# Reshaping a minibinder against methionyl-tRNA formyltransferase

The target was methionyl-tRNA formyltransferase from Bacillales.

Target sequence: MKLVYIGCVESSSRFLQAIYKETDAHIAGIVTKAISHFNSDHVSLEQFATEKKIDWLDYQDKDSMIEWIKERQPDIIYCFGWSHLLSSDVLDIPKWGIVGYHPALLPANRGRHPIIWALALGLKKTGSTFFYLTKEADAGDILNQRIIQIEHDEDARSLYNKILKAGEEQVVEMTKQFIDARIEATPQDHLKANYWRKRTKRDGEIDWRMSTKAIIQLIRALTKPYVGAHAVYKGADSIIWKAEVSTLNPDHYTNYEPGKVIDANKNTFTVKTGDGLVVIQEHEWSELPKIGEYL

Starting minibinder: SFTKEEIKAILERNGIDSEPYYIDGDDINIDVSDINTESDLEELIDYLEDDAEKYSPKEEDRDIREQNERDRRAAEELRALLNR

Folding the sequences together gives this model.
């Protein structure tokens, strides 16, 4: 089986290494970006390709990539963590198709920022899915899928690591199934599909009228390695990295307006929410708010 | 020629973040401080054009349709800036 591999980020590097180490796949070529200013998790595959003596292309434009791939006559293409749209010309090159990756439980939750959305919405589970690329993003037949449980104290870093570990195991299993001609694909039920929109900075803003649980979920969804949830304080966006439910009895504060600062100590403070109290444990606020102040 | 202030203004009026925000997978992070050459600007334009075409929204997916339109408009304005 001749495989051409396309990728330029952390997940694509990890999956490539797993395929090379644990399968007999013939990697006929690697398409990557030697440098990228636009992928914050950029990892060039150049060094891997050079060390393993695999032909590689530093992506320049769609037409040159198409010709380079055609010259290698791949049976299959893997395209993981790639920001450029693959044209219909590329989709038709490999006889076995192109495999993509989406860290959600497809057909549910197609679209953008699936790891962040799963945490922000407080989902109890998500998925890790390999599927065939088609003209419609995230909609092709499923090749390998795992359910990923989301623990009550899960955050962005822990969930990202769980998903990557599952993906590494899945891509090896799937690749062996292709080699052995045992691969099976399952059509998605498109009636069960939904799409998540792209998140922006505004989606990371804390509104103290939210429930305590929702505030904590948002903070966990955007904690490191992401940019952090934030609240507006004195006209500035102030980052919050970690929060928890207060140990104070919320029944004593039922009549307090959301946003009121209840307590402040050293480097922590407590805020009335829509339904309770939240303690802000880790943050980048230049000064603590005062007791009785409104956020 | 172009300035980083001109790029930032185009992105902001089209509702596009001009600071790093995400690190997961196939999405881009835009940091205007990294856009120094015509080649950098061309790459940004190509990403926005591809992003606008990645999801073909149904009628009920208004938010996705509006996001795609903003990306297309930003790409068009940036291309006009590049060709100035």
């Amino acid at each position: 089986m001749k495989l051409v591999y396309i990728g330029c980020v952390e997940s694509s590097s990890r999956f490539l290494q797993a395929i090379y180490k644990e399968t007999d796949a013939h990697i006929a070529g690697i398409v990557t970006k030697a440098i990228s200013h636009f992928n914050s998790d950029h990892v060039s595959l150049e060094q891997f390709a050079t060390e393993k003596k695999i032909d590689w292309l530093d992506y320049q434009d769609k037409d040159s990539m198409i010709e380079w791939i055609k010259e290698r006559q791949p049976d299959i293409i893997y395209c993981f963590g790639w920001s450029h749209l693959l044209s219909s010309d590329v989709l038709d090159i490999p006889k076995w198709g192109i495999v993509g990756y989406h860290p959600a439980l497809l057909p549910a939750n197609r679209g953008r920022h699936p790891i962040i959305w799963a945490l922000a919405l407080g989902l109890k589970k998500t998925g890790s899915t390999f599927f065939y690329l088609t003209k419609e993003a995230d909609a092709g037949d499923i090749l390998n899928q795992r359910i990923i449980q989301i623990e009550h104290d899960e955050d962005a870093r822990s969930l990202y690591n769980k998903i990557l570990k599952a993906g590494e195991e899945q891509v090896v299993e799937m690749t062996k199934q292709f080699i052995d001609a045992r691969i099976e694909a399952t059509p998605q039920d498109h009636l069960k599909a939904n799409y998540w929109r792209k998140r922006t900075k505004r989606d990371g803003e804390i509104d103290w009228r939210m429930s305590t649980k929702a505030i904590i979920q948002l903070i966990r969804a955007l904690t490191k390695p992401y940019v952090g949830a934030h609240a507006v304080y004195k006209g500035a966006d102030s980052i919050i990295w970690k929060a928890e439910v207060s140990t104070l009895n919320p029944d004593h504060y039922t009549n307090y307006e959301p946003g009121k600062v209840i307590d402040a100590n050293k480097n922590t403070f407590t805020v009335k929410t829509g339904d309770g109290l939240v303690v802000i444990q880790e943050h980048e606020w230049s000064e603590l708010p005062k007791i009785g102040e409104y956020l | 020629s172009f300035t980083k202030e001109e790029i930032k203004a185009i992105l902001e009026r089209n509702g596009i973040d001009s600071e790093p925000y995400y690190i997961d997978g196939d999405d881009i992070n835009i940091d205007v401080s990294d856009i120094n050459t015509e080649s950098d600007l061309e790459e940004l334009i190509d990403y926005l054009e591809d992003d606008a075409e990645k999801y073909s929204p149904k009628e009920e997916d208004r938010d996705i349709r509006e996001q795609n339109e903003r990306d297309r408009r930003a790409a068009e304005e940036l291309r006009a800036l590049l060709n100035r």

All structures were predicted, and computation, not experiment, decided whether a change strengthened binding, weakened it or left it alone.

## The binder's long loop

The first step put glycine in place of the binder's Ile23. The design ranked better and became the current lead. Isoleucine had rested against the target's Ser40 and Tyr226, whereas glycine formed a backbone-to-backbone hydrogen bond with Ser40. Nearby, the binder's Tyr22 took up the contact with Tyr226, and its Asp24 reached the target's Tyr160. Removing a branched side chain probably let this loop settle closer to the surface.

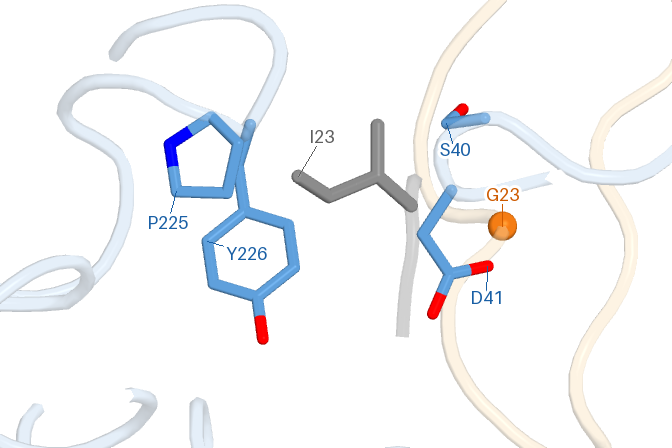
Glycine in place of Ile23 near the target's Ser40 and Tyr226, with the old side chain gray, the new one orange and target residues blue, as in all the close-ups. These views use one predicted model apiece and draw its polar contacts as dashes; only those that persist from model to model count as bonds in the text.

Next came valine in place of Tyr22, with asparagine in place of Asp24. This pair ranked worse and was dropped. Valine kept tyrosine's contact with the target's Ile116 and added His113, but no longer reached Leu222 or Tyr226. Asparagine removed a negative charge close to the target's Asp41, yet lost the hydrogen bond to Tyr226. Either replacement could have been responsible.

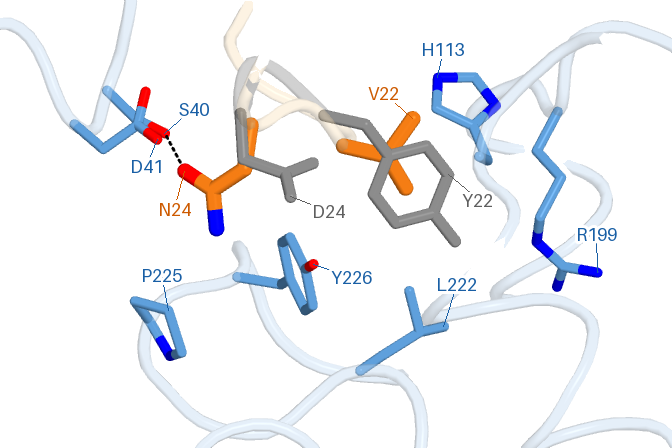
Valine in place of Tyr22 and asparagine in place of Asp24, with the target's Asp41, His113, Leu222 and Tyr226.

Glycine in place of Asp17, together with threonine in place of Asp27, also ranked worse than the current lead. Asp17 had lain against the target's Thr200 and Lys201, hydrogen bonding to the lysine's backbone, and glycine made no lasting contact. Threonine still touched the target's His113, but without Asp27's hydrogen bond to that residue's backbone.

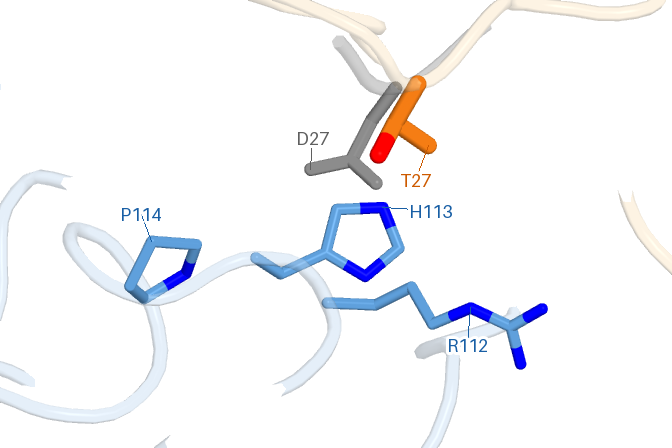
Threonine in place of Asp27 beside the target's Arg112, His113 and Pro114.

With lysine in place of Asp17 and glutamate in place of Asp27, the design again ranked worse. Lysine found no stable partner, perhaps because its charge matched that of the target's Lys201. Glutamate formed a salt bridge with the target's Arg112 but gave up the bond to His113. Keeping a negative charge at position 27 was not enough to rescue this pair.

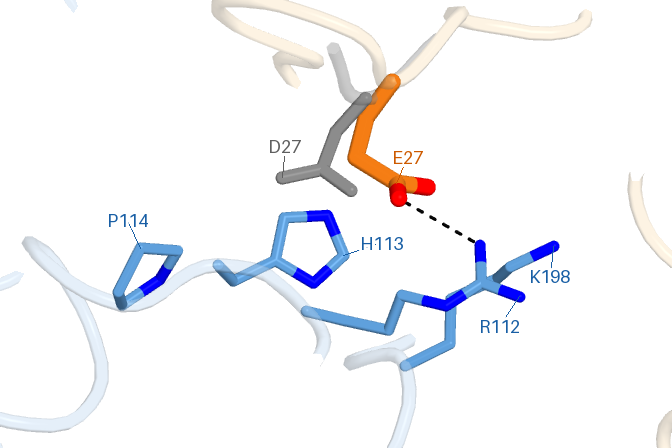
Glutamate in place of Asp27, shown with the target's Arg112, His113 and Lys198.

Arginine in place of Asp27 and arginine in place of Glu53, in the second helix, ranked far worse. Arg27 touched the target's His113 without the hydrogen bond. Glu53 had only grazed the target's Leu85, while Arg53 brought a positive charge close to its Lys62. The whole binder shifted, and its Tyr21 and Tyr22 lost contacts. Repulsion from a positively charged surface was a plausible cause, though neither arginine was tested alone.

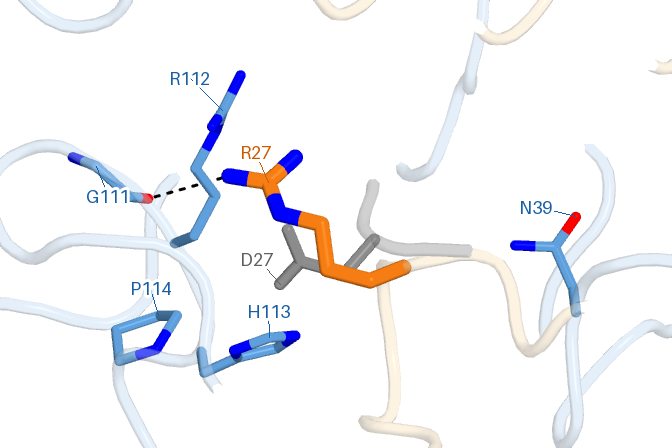
Arginine in place of Asp27 among the target's Asn39, Arg112 and His113.

## The second helix and its neighbors

The next step, leucine in place of Tyr47, ranked better and was carried forward. In the binder's second helix, tyrosine had leaned on the target's Phe38, Ser83 and His84 and hydrogen bonded to Lys33. Leucine kept the packing and lost the bond. A smaller hydrophobic side chain may simply have fitted this patch more comfortably, although the contacts did not clearly explain the gain.

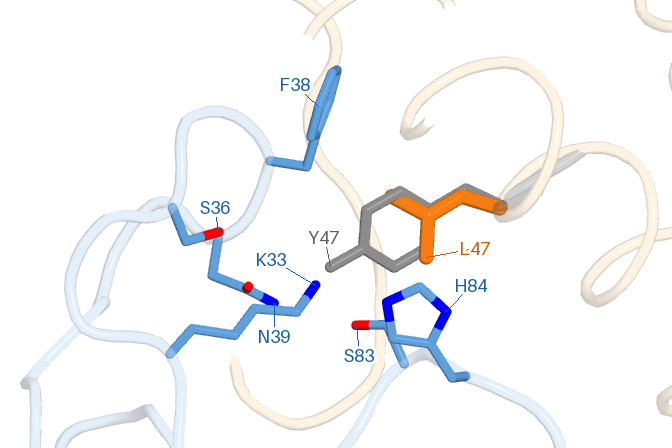
Leucine in place of Tyr47, with the target's Lys33, Phe38, Ser83 and His84.

Phenylalanine in place of Ile28, combined with methionine in place of Lys54, ranked about the same, so the current lead stood. The loop's new aromatic ring pressed against the target's Phe38 and Ser83, which isoleucine had only brushed. In the helix, position 54 traded the target's Ala137 for Leu85. Added hydrophobic contact brought no net predicted benefit.

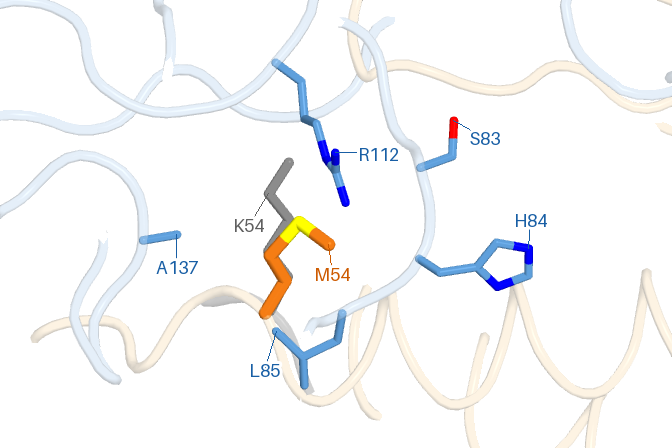
Methionine in place of Lys54 near the target's Leu85 and Ala137.

## Along the loop and the target's Lys198 to Lys201

Glutamate in place of Asp17 and asparagine in place of Asp71 left the ranking essentially unchanged, and neither was kept. Glutamate still met the target's Thr200 but let go of Lys201. In the third helix, neutral asparagine lost the salt bridge to the target's Lys198. Both interactions therefore seemed dispensable, which cast suspicion on position 27 in the earlier steps that had also replaced Asp17.

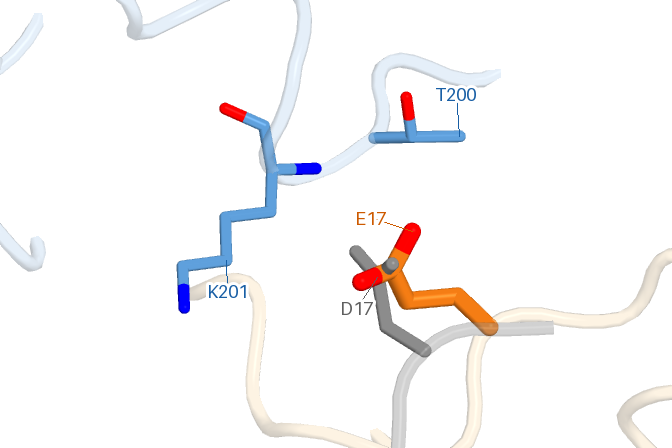
Glutamate in place of Asp17 beside the target's Thr200 and Lys201.

Glycine in place of Asp26 ranked level with the current lead and was set aside. The loop lost its side-chain contacts with the target's Gly81 and Trp82 but kept its hydrogen bond to Ser83. That bond came from the binder's backbone, which may explain why the side chain mattered little.

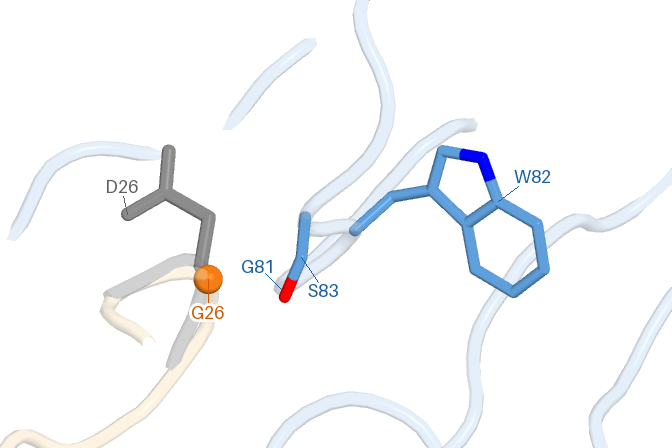
Glycine in place of Asp26, with the target's Gly81, Trp82 and Ser83.

A design with valine in place of Asp27 and leucine in place of Asp40 ranked worse. Valine lay against the target's Arg112 and His113, but its hydrocarbon side chain could not hydrogen bond to the His113 backbone. Leucine, in the second helix, made firmer contact with the target's His37 than aspartate had. The His113 bond had vanished with each replacement of Asp27, suggesting that it mattered, though another replacement was always present.

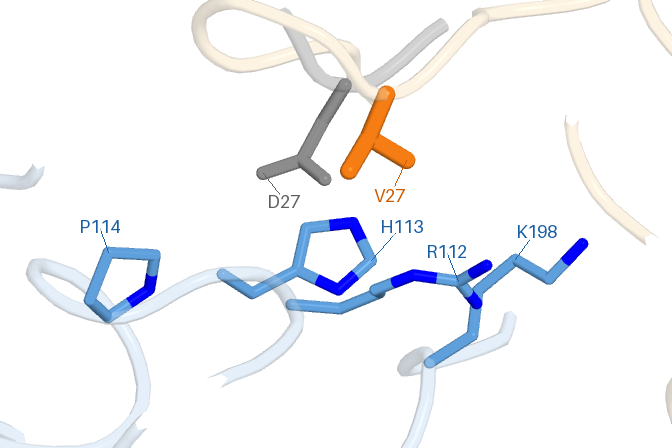
Valine in place of Asp27 next to the target's Arg112, His113 and Pro114.

Then came glutamine in place of Tyr21 and aspartate in place of Asn29. Together they ranked better, giving a new current lead. Tyr21 had spread across the target's His113, Arg199, Thr200, Lys201 and Leu222. Glutamine touched only Lys201, while the binder's Tyr22 moved onto Ile116, Arg199 and Thr200. Asp29 kept the backbone pairing with the target's Phe38 and added a hydrogen bond to Ser40. The gain could have come from a less crowded loop, the new bond or both.

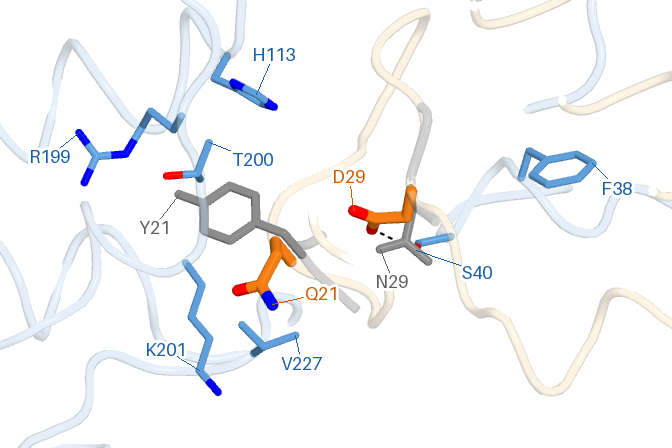
Glutamine in place of Tyr21 and aspartate in place of Asn29, with the target's Phe38, Ser40, Arg199 and Lys201.

Isoleucine in place of Asp24, with aspartate in place of Gln67, ranked much as the current lead did and went no further. Isoleucine lost the hydrogen bond to the target's Tyr226 but extended its packing to Asp41 and Pro225, possibly an even trade. In the third helix, aspartate reproduced glutamine's hydrogen bond to the backbone of the target's Lys198.

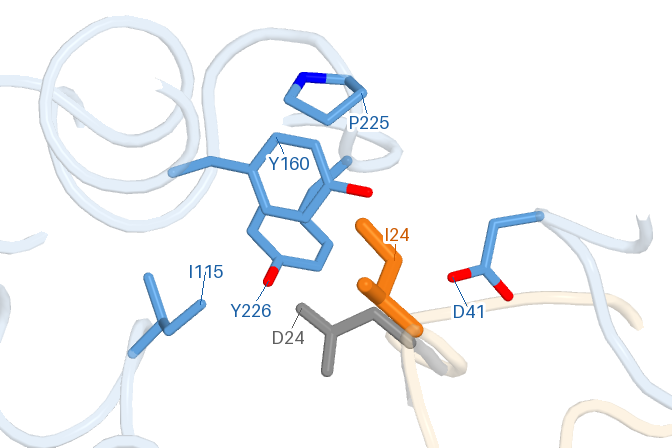
Isoleucine in place of Asp24 among the target's Asp41, Tyr160, Pro225 and Tyr226.

## Between the target's Lys33 and Arg112

Glutamine in place of Glu43 made no real difference to the ranking and was not adopted. This second-helix position stayed against the target's Phe38 but lost its salt bridge to Lys33. As at position 47, a polar link to that lysine appeared unnecessary.

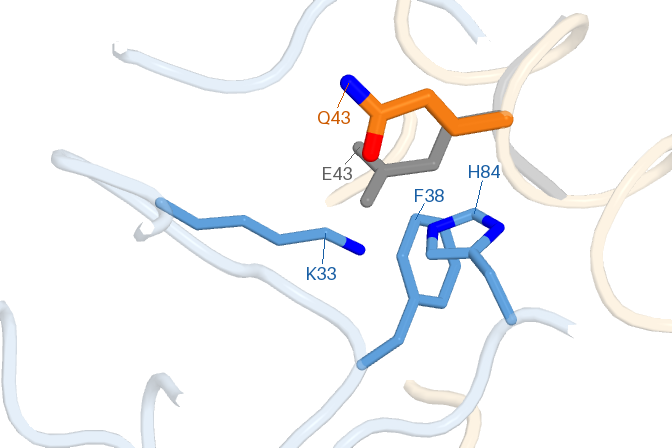
Glutamine in place of Glu43, with the target's Lys33, Phe38 and His84.

Back in the loop, glycine in place of Tyr22 and proline in place of Asp26 ranked better, and both joined the current lead. Glycine gave up tyrosine's broad contact with the target's Ile116, Arg199, Thr200, Leu222 and Val227. Proline settled against the target's Gly81 and preserved the backbone bond to Ser83. Meanwhile, the binder's Gln21 gained a hydrogen bond to the target's Lys201 backbone, and its Gly25 bonded to Asn39. Glycine permits unusual backbone angles and proline restricts them, so the pair may have favored a better-fitting loop shape, but their contributions could not be separated.

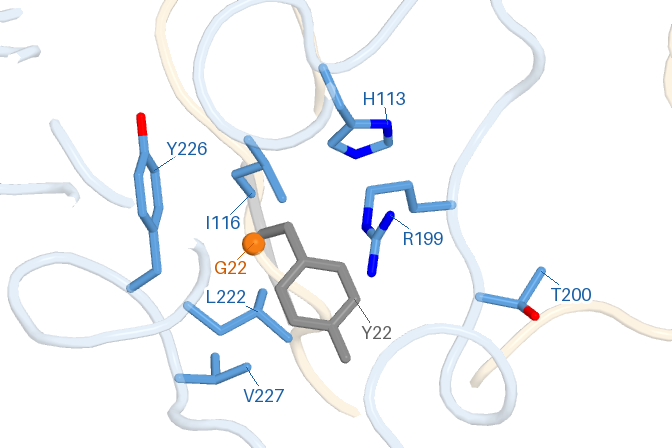
Glycine in place of Tyr22, shown with the target's Ile116, Arg199, Leu222 and Val227.

Glutamate in place of Asp51 ranked about the same, leaving the current lead in place. From the second helix, either acid formed salt bridges with the target's Arg112 and Lys198, and the backbone bond to Arg112 persisted. Those long, flexible partners presumably accommodated the extra length.

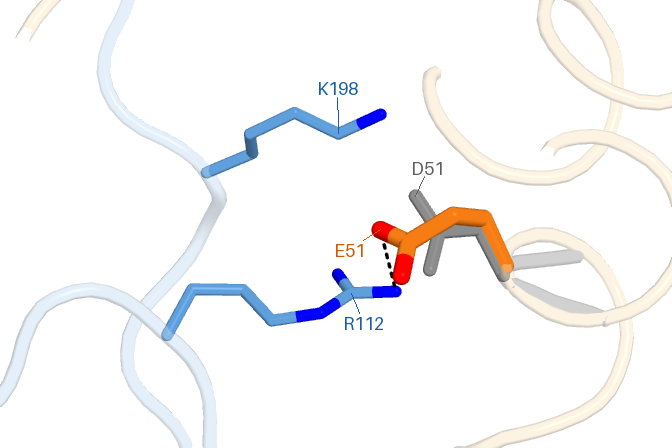
Glutamate in place of Asp51 with the target's Arg112 and Lys198.

## The whole interface

The best design ranked far better than the start, and its interface was predicted with confidence. It carried Gln21, Gly22, Gly23, Pro26, Asp29 and Leu47.

Final minibinder: SFTKEEIKAILERNGIDSEPQGGDGPDIDIDVSDINTESDLEELIDLLEDDAEKYSPKEEDRDIREQNERDRRAAEELRALLNR

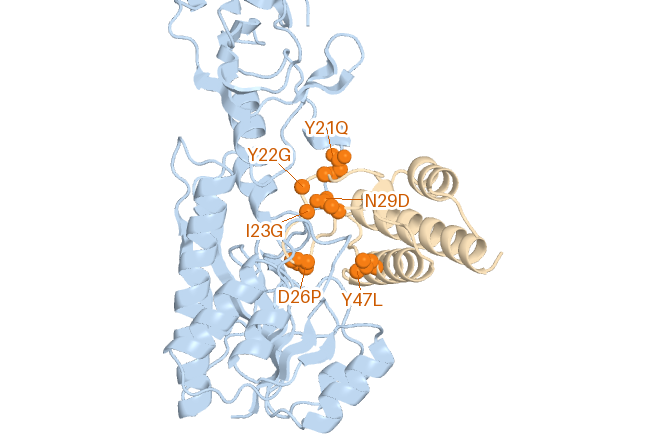
The final complex, with the target pale blue, the binder pale orange and side chains that differ from the start as orange spheres.

The predictions favored a loop with less bulk at binder positions 21 to 23 and backbone hydrogen bonds to the target's Phe38, Asn39, Asp41 and Ser83. Glycine at 23 helped on its own, whereas Gln21 with Asp29, and Gly22 with Pro26, were supported only as pairs. Around the target's Phe38, they favored leucine over tyrosine at binder position 47, alongside the hydrophobic Ile28, Ile35 and Leu44.

Acids suited the target's basic residues: the binder's Asp27 beside Arg112 and His113, and aspartate or glutamate at 51 between Arg112 and Lys198. The binder's Asp50, paired with Lys62, and its Tyr55, against Gly111, Asp138 and Tyr195, also carried the modelled interface, though neither was varied. The salt bridges from binder positions 43 and 71 looked optional.

The predictions argued against replacing Asp27, and most strongly against placing arginines at both 27 and 53. Nor did they reward extra contact for its own sake: every improvement involved removing a bulky side chain.